# Substitutions in a minibinder against a TonB C-terminal domain protein

The target was a TonB C-terminal domain-containing protein from Sphingobacteriaceae. Its modelled site lay along the strand near its C-terminus and took in neighbouring strands, loops and a helix. The binder was a 73-residue minibinder. None of these designs was made or assayed, and all structures and binding effects were computed.

Target sequence: MKRILLTLSFFGMVMASKAQKIDTVYFDSKWVKTDKANKHYYRVIKEDTDHKSFFIKDFYNTGAIQMEGTYSSLNPDIKNGNFVWFYPDGKKKMESVFKQNEMIKVAEWDESGELKKGPDVVKVTNSITGEKGMAFIERAPSYKGGISALMEFISKNTKYPRELEKEGVTGKVVVRFTVTKDGDVIDPQVINSVHPLLDAEAVRVVKLMKKWEPGKQDGKFIDVKFTLPFNFN

Starting binder sequence: MKKKSFYIVELLKKNGEIIEIYLKDKEELEKFEKELEKLAKENEDAKYLLKAVQDVLENGDDGEIRYFLFFIN

In the starting model, the binder's third strand formed backbone hydrogen bonds with target Lys225 and Thr227, while its second helix lay against target Lys172, Arg176 and Asn192. Each candidate was built from and compared with the template, the best design up to that point.

## Phenylalanine in place of Lys51

Phenylalanine in place of Lys51 was predicted to be severely damaging. The lysine, in the binder's second helix, had rested against target Asn192 and hydrogen-bonded to it. A phenyl ring is bulkier and cannot make that bond, but the candidate could not be placed reliably on the target, so the cause remained uncertain. The starting design stayed the template.

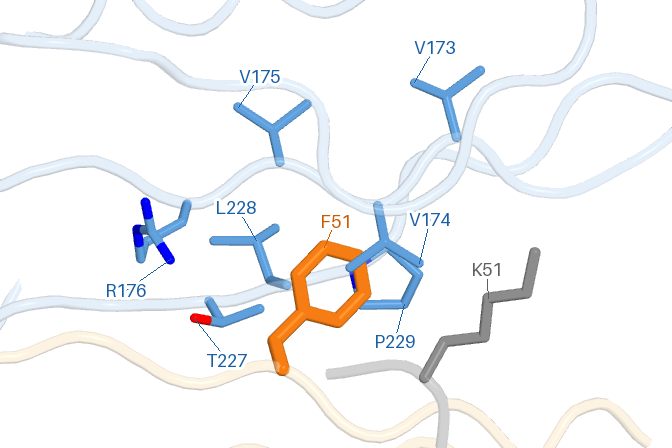
Phenylalanine (orange) in place of Lys51 (gray), laid onto the template's pose, with target residues in blue, including Val174, Arg176 and Thr227. Here and below, any dashes link polar atoms that lie close in one sampled model; some don't hold up in repeat predictions, and the text doesn't count them.

## Leucine in place of Phe6

Computed binding went up with leucine in place of Phe6. In the binder's first strand, phenylalanine had touched target Ile137, whereas leucine reached both Phe136 and Ile137. The binder also shifted, bringing its Ile65 against target Ile222. The smaller, branched side chain may have fitted this hydrophobic stretch more easily. This candidate became the template.

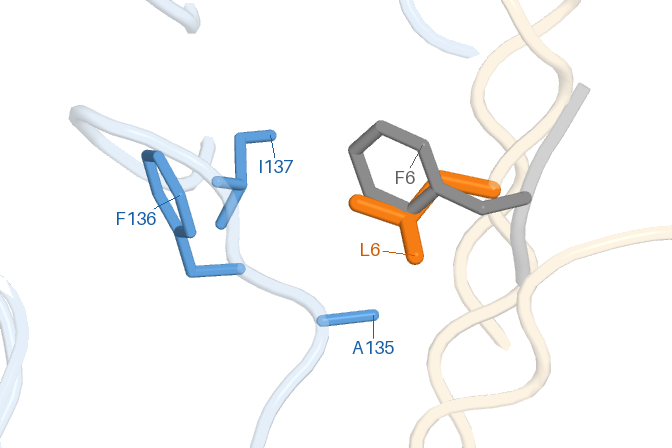
Leucine in place of Phe6 beside target Ala135, Phe136 and Ile137, with the earlier binder laid onto the new pose.

## Histidine, alanine and leucine in place of Tyr22, Ile65 and Phe70

Histidine in place of Tyr22, alanine in place of Ile65 and leucine in place of Phe70 together gave a large predicted loss. Binder position 22, in the second strand, gave up target Lys105, Ala135 and Phe136. In the third strand, Ile65 had lain against target Gln217, Ile222 and Val224 and bonded to the Lys225 backbone, but alanine only grazed Val224 and Lys225. Phe70 had covered target Val174, Thr227 and Pro229, whereas leucine scarcely reached Pro229. Reduced packing by smaller side chains was the likely cause, though no single substitution could be blamed. None was kept.

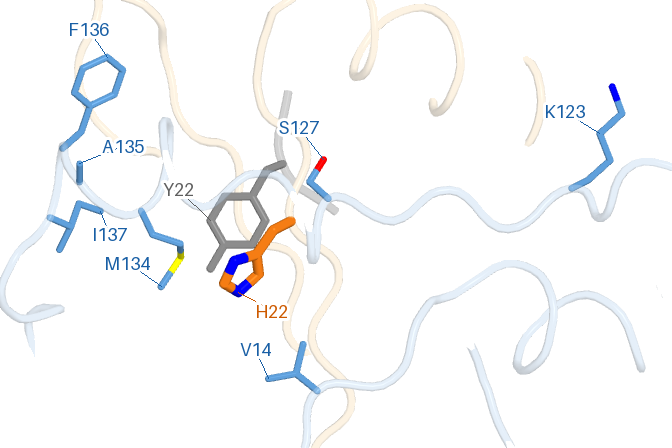
Histidine in place of Tyr22, with target residues including Ala135, Phe136 and Ile137.

## Leucine in place of Lys51

Leucine in place of Lys51 was predicted to be neutral. In this template the lysine only brushed target Ile191 and Asn192, and leucine settled against Asn192. Binder Asp61 gained a salt bridge to target Lys225, while binder Leu69 lost contact with target Phe226. Such changes may have offset one another, and the template kept its lysine.

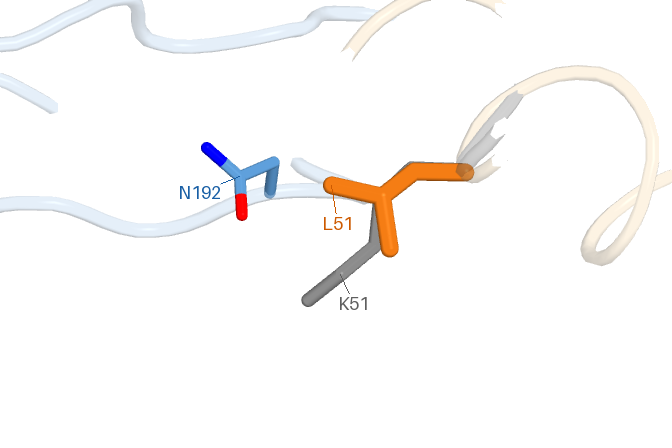
Leucine in place of Lys51 beside target Asn192, with the earlier binder laid onto the new pose.

## Methionine in place of Ile65

Predicted affinity was higher with methionine in place of Ile65. Methionine no longer touched target Gln217 but preserved the contacts with Ile222 and Val224 and the backbone bond to Lys225. As the binder moved, its Glu10 formed a salt bridge with target Lys105, and its Tyr22 exchanged target Phe136 for Val124. A flexible, unbranched side chain may have suited the nonpolar patch better. Met65 was carried forward.

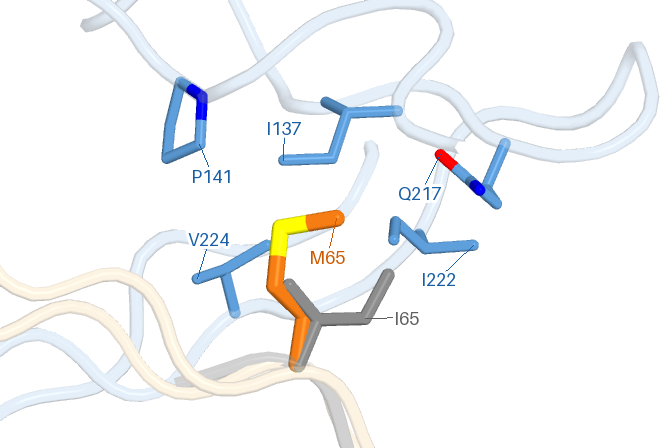
Methionine in place of Ile65 near target Gln217, Ile222 and Val224, with the earlier binder laid onto the new pose.

## Lysine in place of Phe70

Lysine in place of Phe70 was predicted to be strongly deleterious. The ring had covered target Val174, Thr227 and Pro229, and with lysine no dependable bound arrangement emerged. This largely nonpolar surface was probably a poor setting for a charged side chain. The template was unchanged.

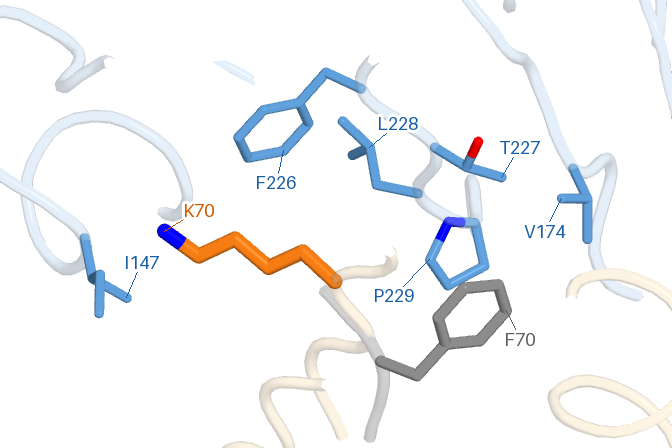
Lysine in place of Phe70, laid onto the template's pose near target Val174, Thr227 and Pro229.

## Glutamine in place of Met65

With glutamine in place of Met65, computed binding went down sharply. Glutamine retained the contacts with target Ile222, Val224 and Lys225 and even added a hydrogen bond to Gln217, so the local contacts did not explain the result. Removing water from an amide beside nonpolar residues may have cost more than the bond returned. Elsewhere, binder Glu10 and Tyr67 lost their polar links to target Lys105. Methionine was retained.

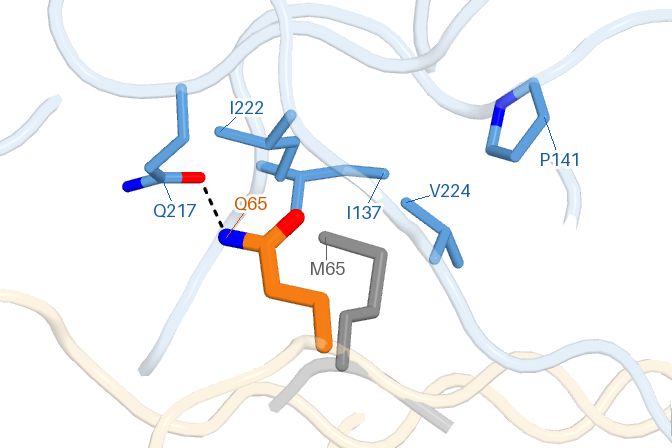
Glutamine in place of Met65, with target residues including Gln217, Ile222 and Val224.

## Methionine in place of Phe70

A large predicted loss followed from methionine in place of Phe70. Methionine reached target Pro229 but not Val174 or Thr227, and new contacts from binder Leu69 and Phe71 did not compensate. Hydrophobic character alone thus seemed insufficient, and the broad, flat ring was probably needed to span the patch. Phe70 stayed in the template.

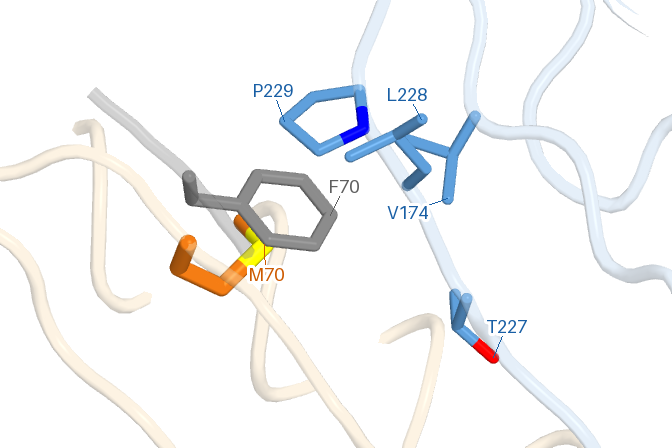
Methionine in place of Phe70, with target Val174, Thr227, Leu228 and Pro229.

## Serine, threonine and valine in place of Tyr22, Leu23 and Leu69

Predicted affinity was much lower with serine in place of Tyr22, threonine in place of Leu23 and valine in place of Leu69. In the binder's second strand, Tyr22 had contacted target Val121, Val124 and Ile137, and Leu23 had grazed target Asn126. Neither small polar replacement held a lasting contact. In the third strand, valine kept leucine's interactions with target Phe226 and Thr227 and added Ile147 and Leu228. The contacts pointed toward lost second-strand packing, but the substitutions were not examined separately. All three were discarded.

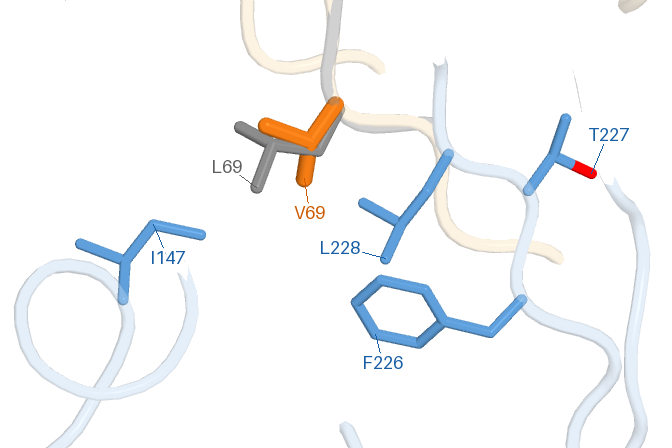
Valine in place of Leu69 near target Ile147, Phe226 and Leu228, with the earlier binder laid onto the new pose.

## Tryptophan, threonine and tyrosine in place of Leu12, Glu20 and Arg66

The combination of tryptophan in place of Leu12, threonine in place of Glu20 and tyrosine in place of Arg66 was predicted to be advantageous. In the first strand, tryptophan touched target Ile147 as leucine had. In the second, threonine gave up glutamate's contact with target Ile104. In the third, Arg66 had held a positive charge close to target Arg176 and Lys225, whereas tyrosine lay against both. Relief of charge repulsion was a plausible contributor, although this candidate alone could not assign credit. All three substitutions entered the template.

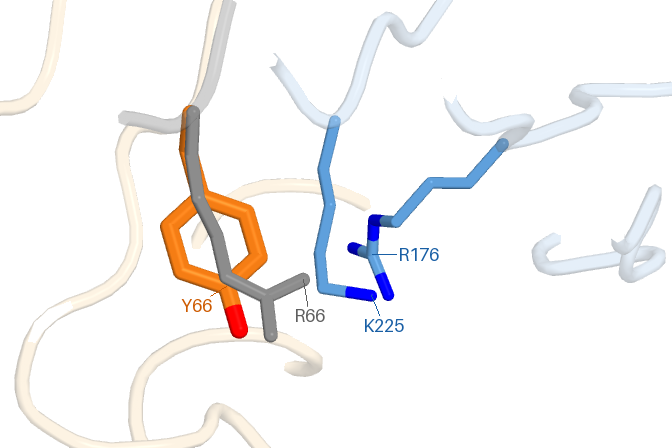
Tyrosine in place of Arg66, with target Arg176 and Lys225.

## Isoleucine in place of Asp55

Isoleucine in place of Asp55 sent computed binding steeply down. From the binder's second helix, aspartate had formed a salt bridge with target Arg176 and touched Ile191. Isoleucine kept only the Ile191 contact, and binder Tyr66 also came away from Arg176. The carboxylate may have both balanced the arginine's charge and positioned it against the ring. Asp55 was kept.

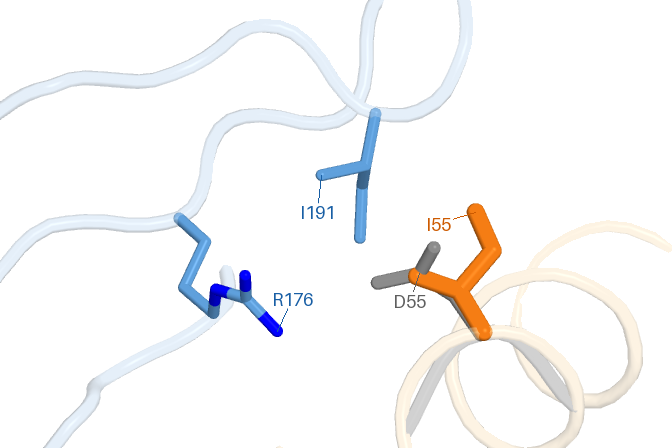
Isoleucine in place of Asp55 beside target Arg176 and Ile191, with the earlier binder laid onto the new pose.

## Threonine in place of Glu28

Threonine in place of Glu28 was predicted to be tolerated, with essentially no change. The glutamate, in the binder's first helix, had only skimmed target Ser127, and threonine made no persistent contact. The position appeared peripheral, and the template stayed as it was.

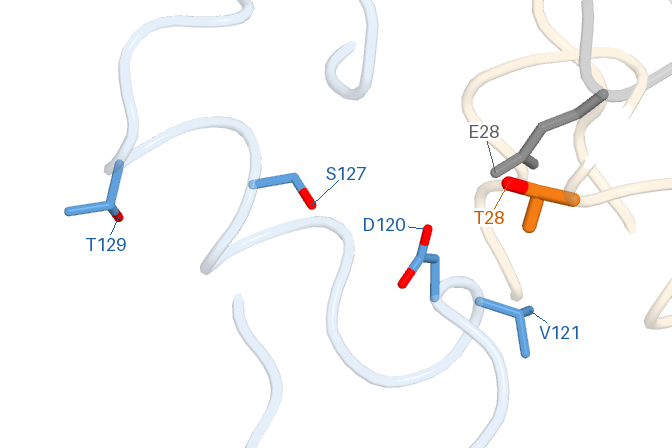
Threonine in place of Glu28, with target Asp120, Val121, Ser127 and Thr129.

## Arginine in place of Tyr66

Arginine in place of Tyr66 produced a predicted loss. The restored arginine still touched target Lys225, but it replaced the ring's packing against Arg176 with a nearby like charge. Because binder Trp12 and Thr20 remained, this candidate isolated position 66 and supported a contribution from tyrosine to the earlier predicted gain. Tyr66 was retained.

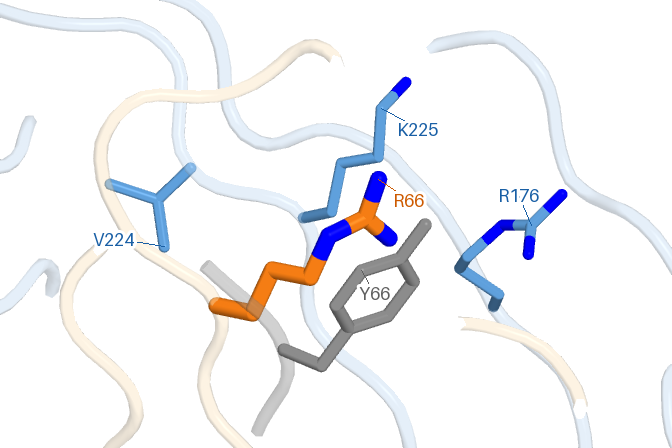
Arginine in place of Tyr66, with target Arg176, Val224 and Lys225.

## Glutamine in place of Met65, alongside Tyr66

On the template carrying Tyr66, glutamine in place of Met65 was predicted to be deleterious, though less severely than before. Methionine here reached target Ile137 as well as Ile222 and Val224. Glutamine lost Ile137 while keeping the other two and the backbone bond to Lys225. Agreement across two templates suggested that this patch preferred a nonpolar side chain, and methionine stayed.

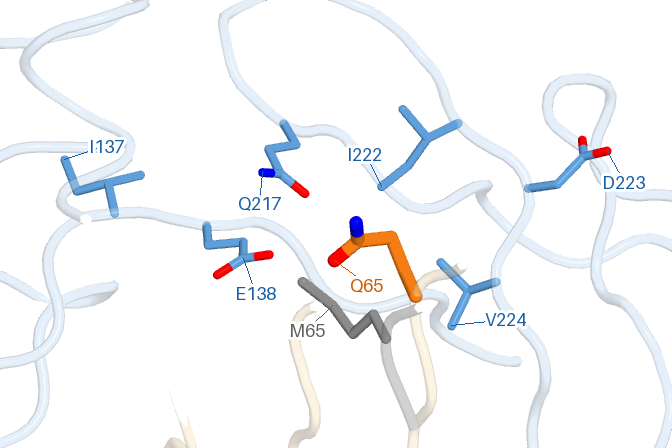
Glutamine in place of Met65, with target residues including Ile137, Ile222 and Val224.

## Tyrosine in place of Lys51

Predicted affinity was far lower with tyrosine in place of Lys51. Lysine had hydrogen-bonded to target Asn192, whereas the candidate had no trustworthy placement from which to read contacts. The resemblance to the phenylalanine result suggested that an aromatic ring fitted poorly on this part of the helix. The substitution was not adopted.

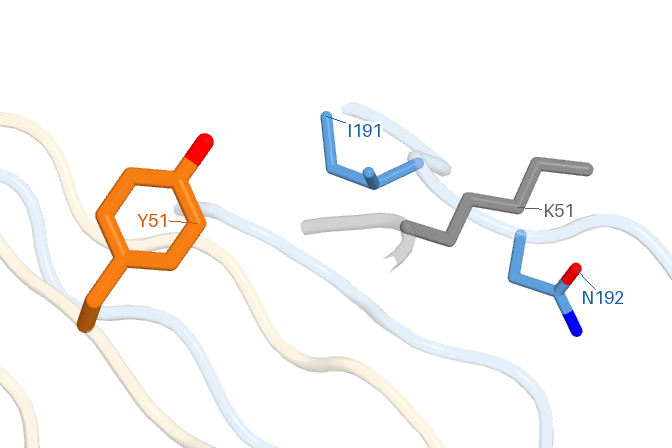
Tyrosine in place of Lys51, laid onto the template's pose beside target Ile191 and Asn192.

## Alanine in place of Lys51

Alanine in place of Lys51 left computed binding about level. It lost the hydrogen bond to target Asn192 and made only glancing contact with that residue and Ile191, while binder Glu10 regained its salt bridge to target Lys105. Together with the leucine result, this implied that the hydrogen bond was dispensable and that the aromatic residues had suffered from their bulk or shape. The template was not replaced.

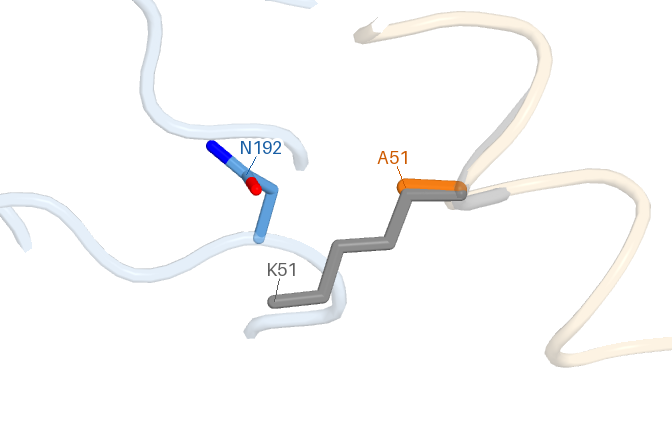
Alanine in place of Lys51 beside target Asn192, with the earlier binder laid onto the new pose.

## Aspartate in place of Tyr67

Aspartate in place of Tyr67 was predicted to be damaging. This third-strand position kept its backbone bonds to target Lys225 and Thr227 and still touched Phe226, but no longer reached Ala140. Binder Ile8 and Met65 also lost target Ile137, although the binder's N-terminal region found new contacts. A short, charged side chain was probably a poor substitute for a ring on this nonpolar surface. Tyr67 was kept.

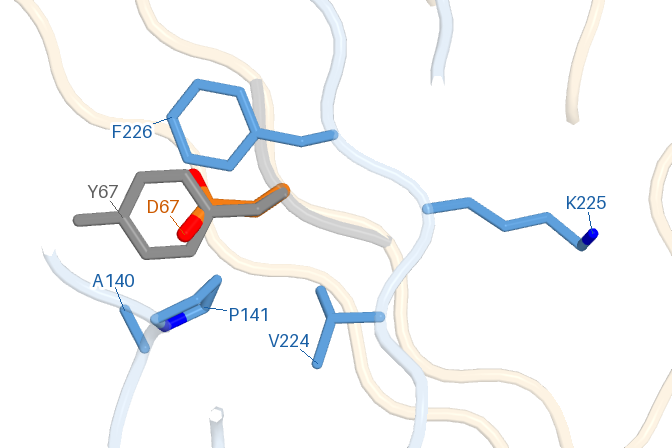
Aspartate in place of Tyr67 near target Ala140, Lys225 and Phe226, with the earlier binder laid onto the new pose.

## The final design and what the predictions favored

The best design carried leucine in place of Phe6, tryptophan in place of Leu12, threonine in place of Glu20, methionine in place of Ile65 and tyrosine in place of Arg66. Its predicted affinity was much higher than that of the starting design, and its interface was modelled with confidence.

Final binder sequence: MKKKSLYIVELWKKNGEIITIYLKDKEELEKFEKELEKLAKENEDAKYLLKAVQDVLENGDDGEMYYFLFFIN

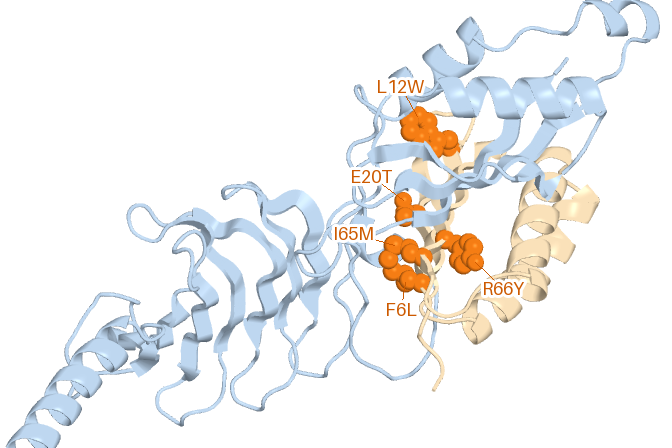
The final complex, with the target in pale blue, the binder in pale orange and side chains that differ from the start as orange spheres.

The predictions favored a binder whose third strand paired with the target backbone at Lys225 and Thr227 and covered the surrounding surface with large side chains. The preferred residues were methionine at 65 against target Ile222 and Val224, tyrosine at 67 against Ala140 and Phe226, and phenylalanine at 70 across Val174, Thr227 and Pro229. Near the positively charged target Arg176, they favored aspartate at binder position 55 and an uncharged ring at 66. Leucine was preferred to phenylalanine at binder position 6, while the separate effects of Trp12 and Thr20 remained unresolved.

Binder position 28 accepted threonine, and position 51 accepted lysine, leucine or alanine. The predictions argued against aromatic rings at 51, loss of the acid at 55, a polar amide at 65, positive charge at 66, aspartate at 67 and replacement of the ring at 70 with a flexible chain.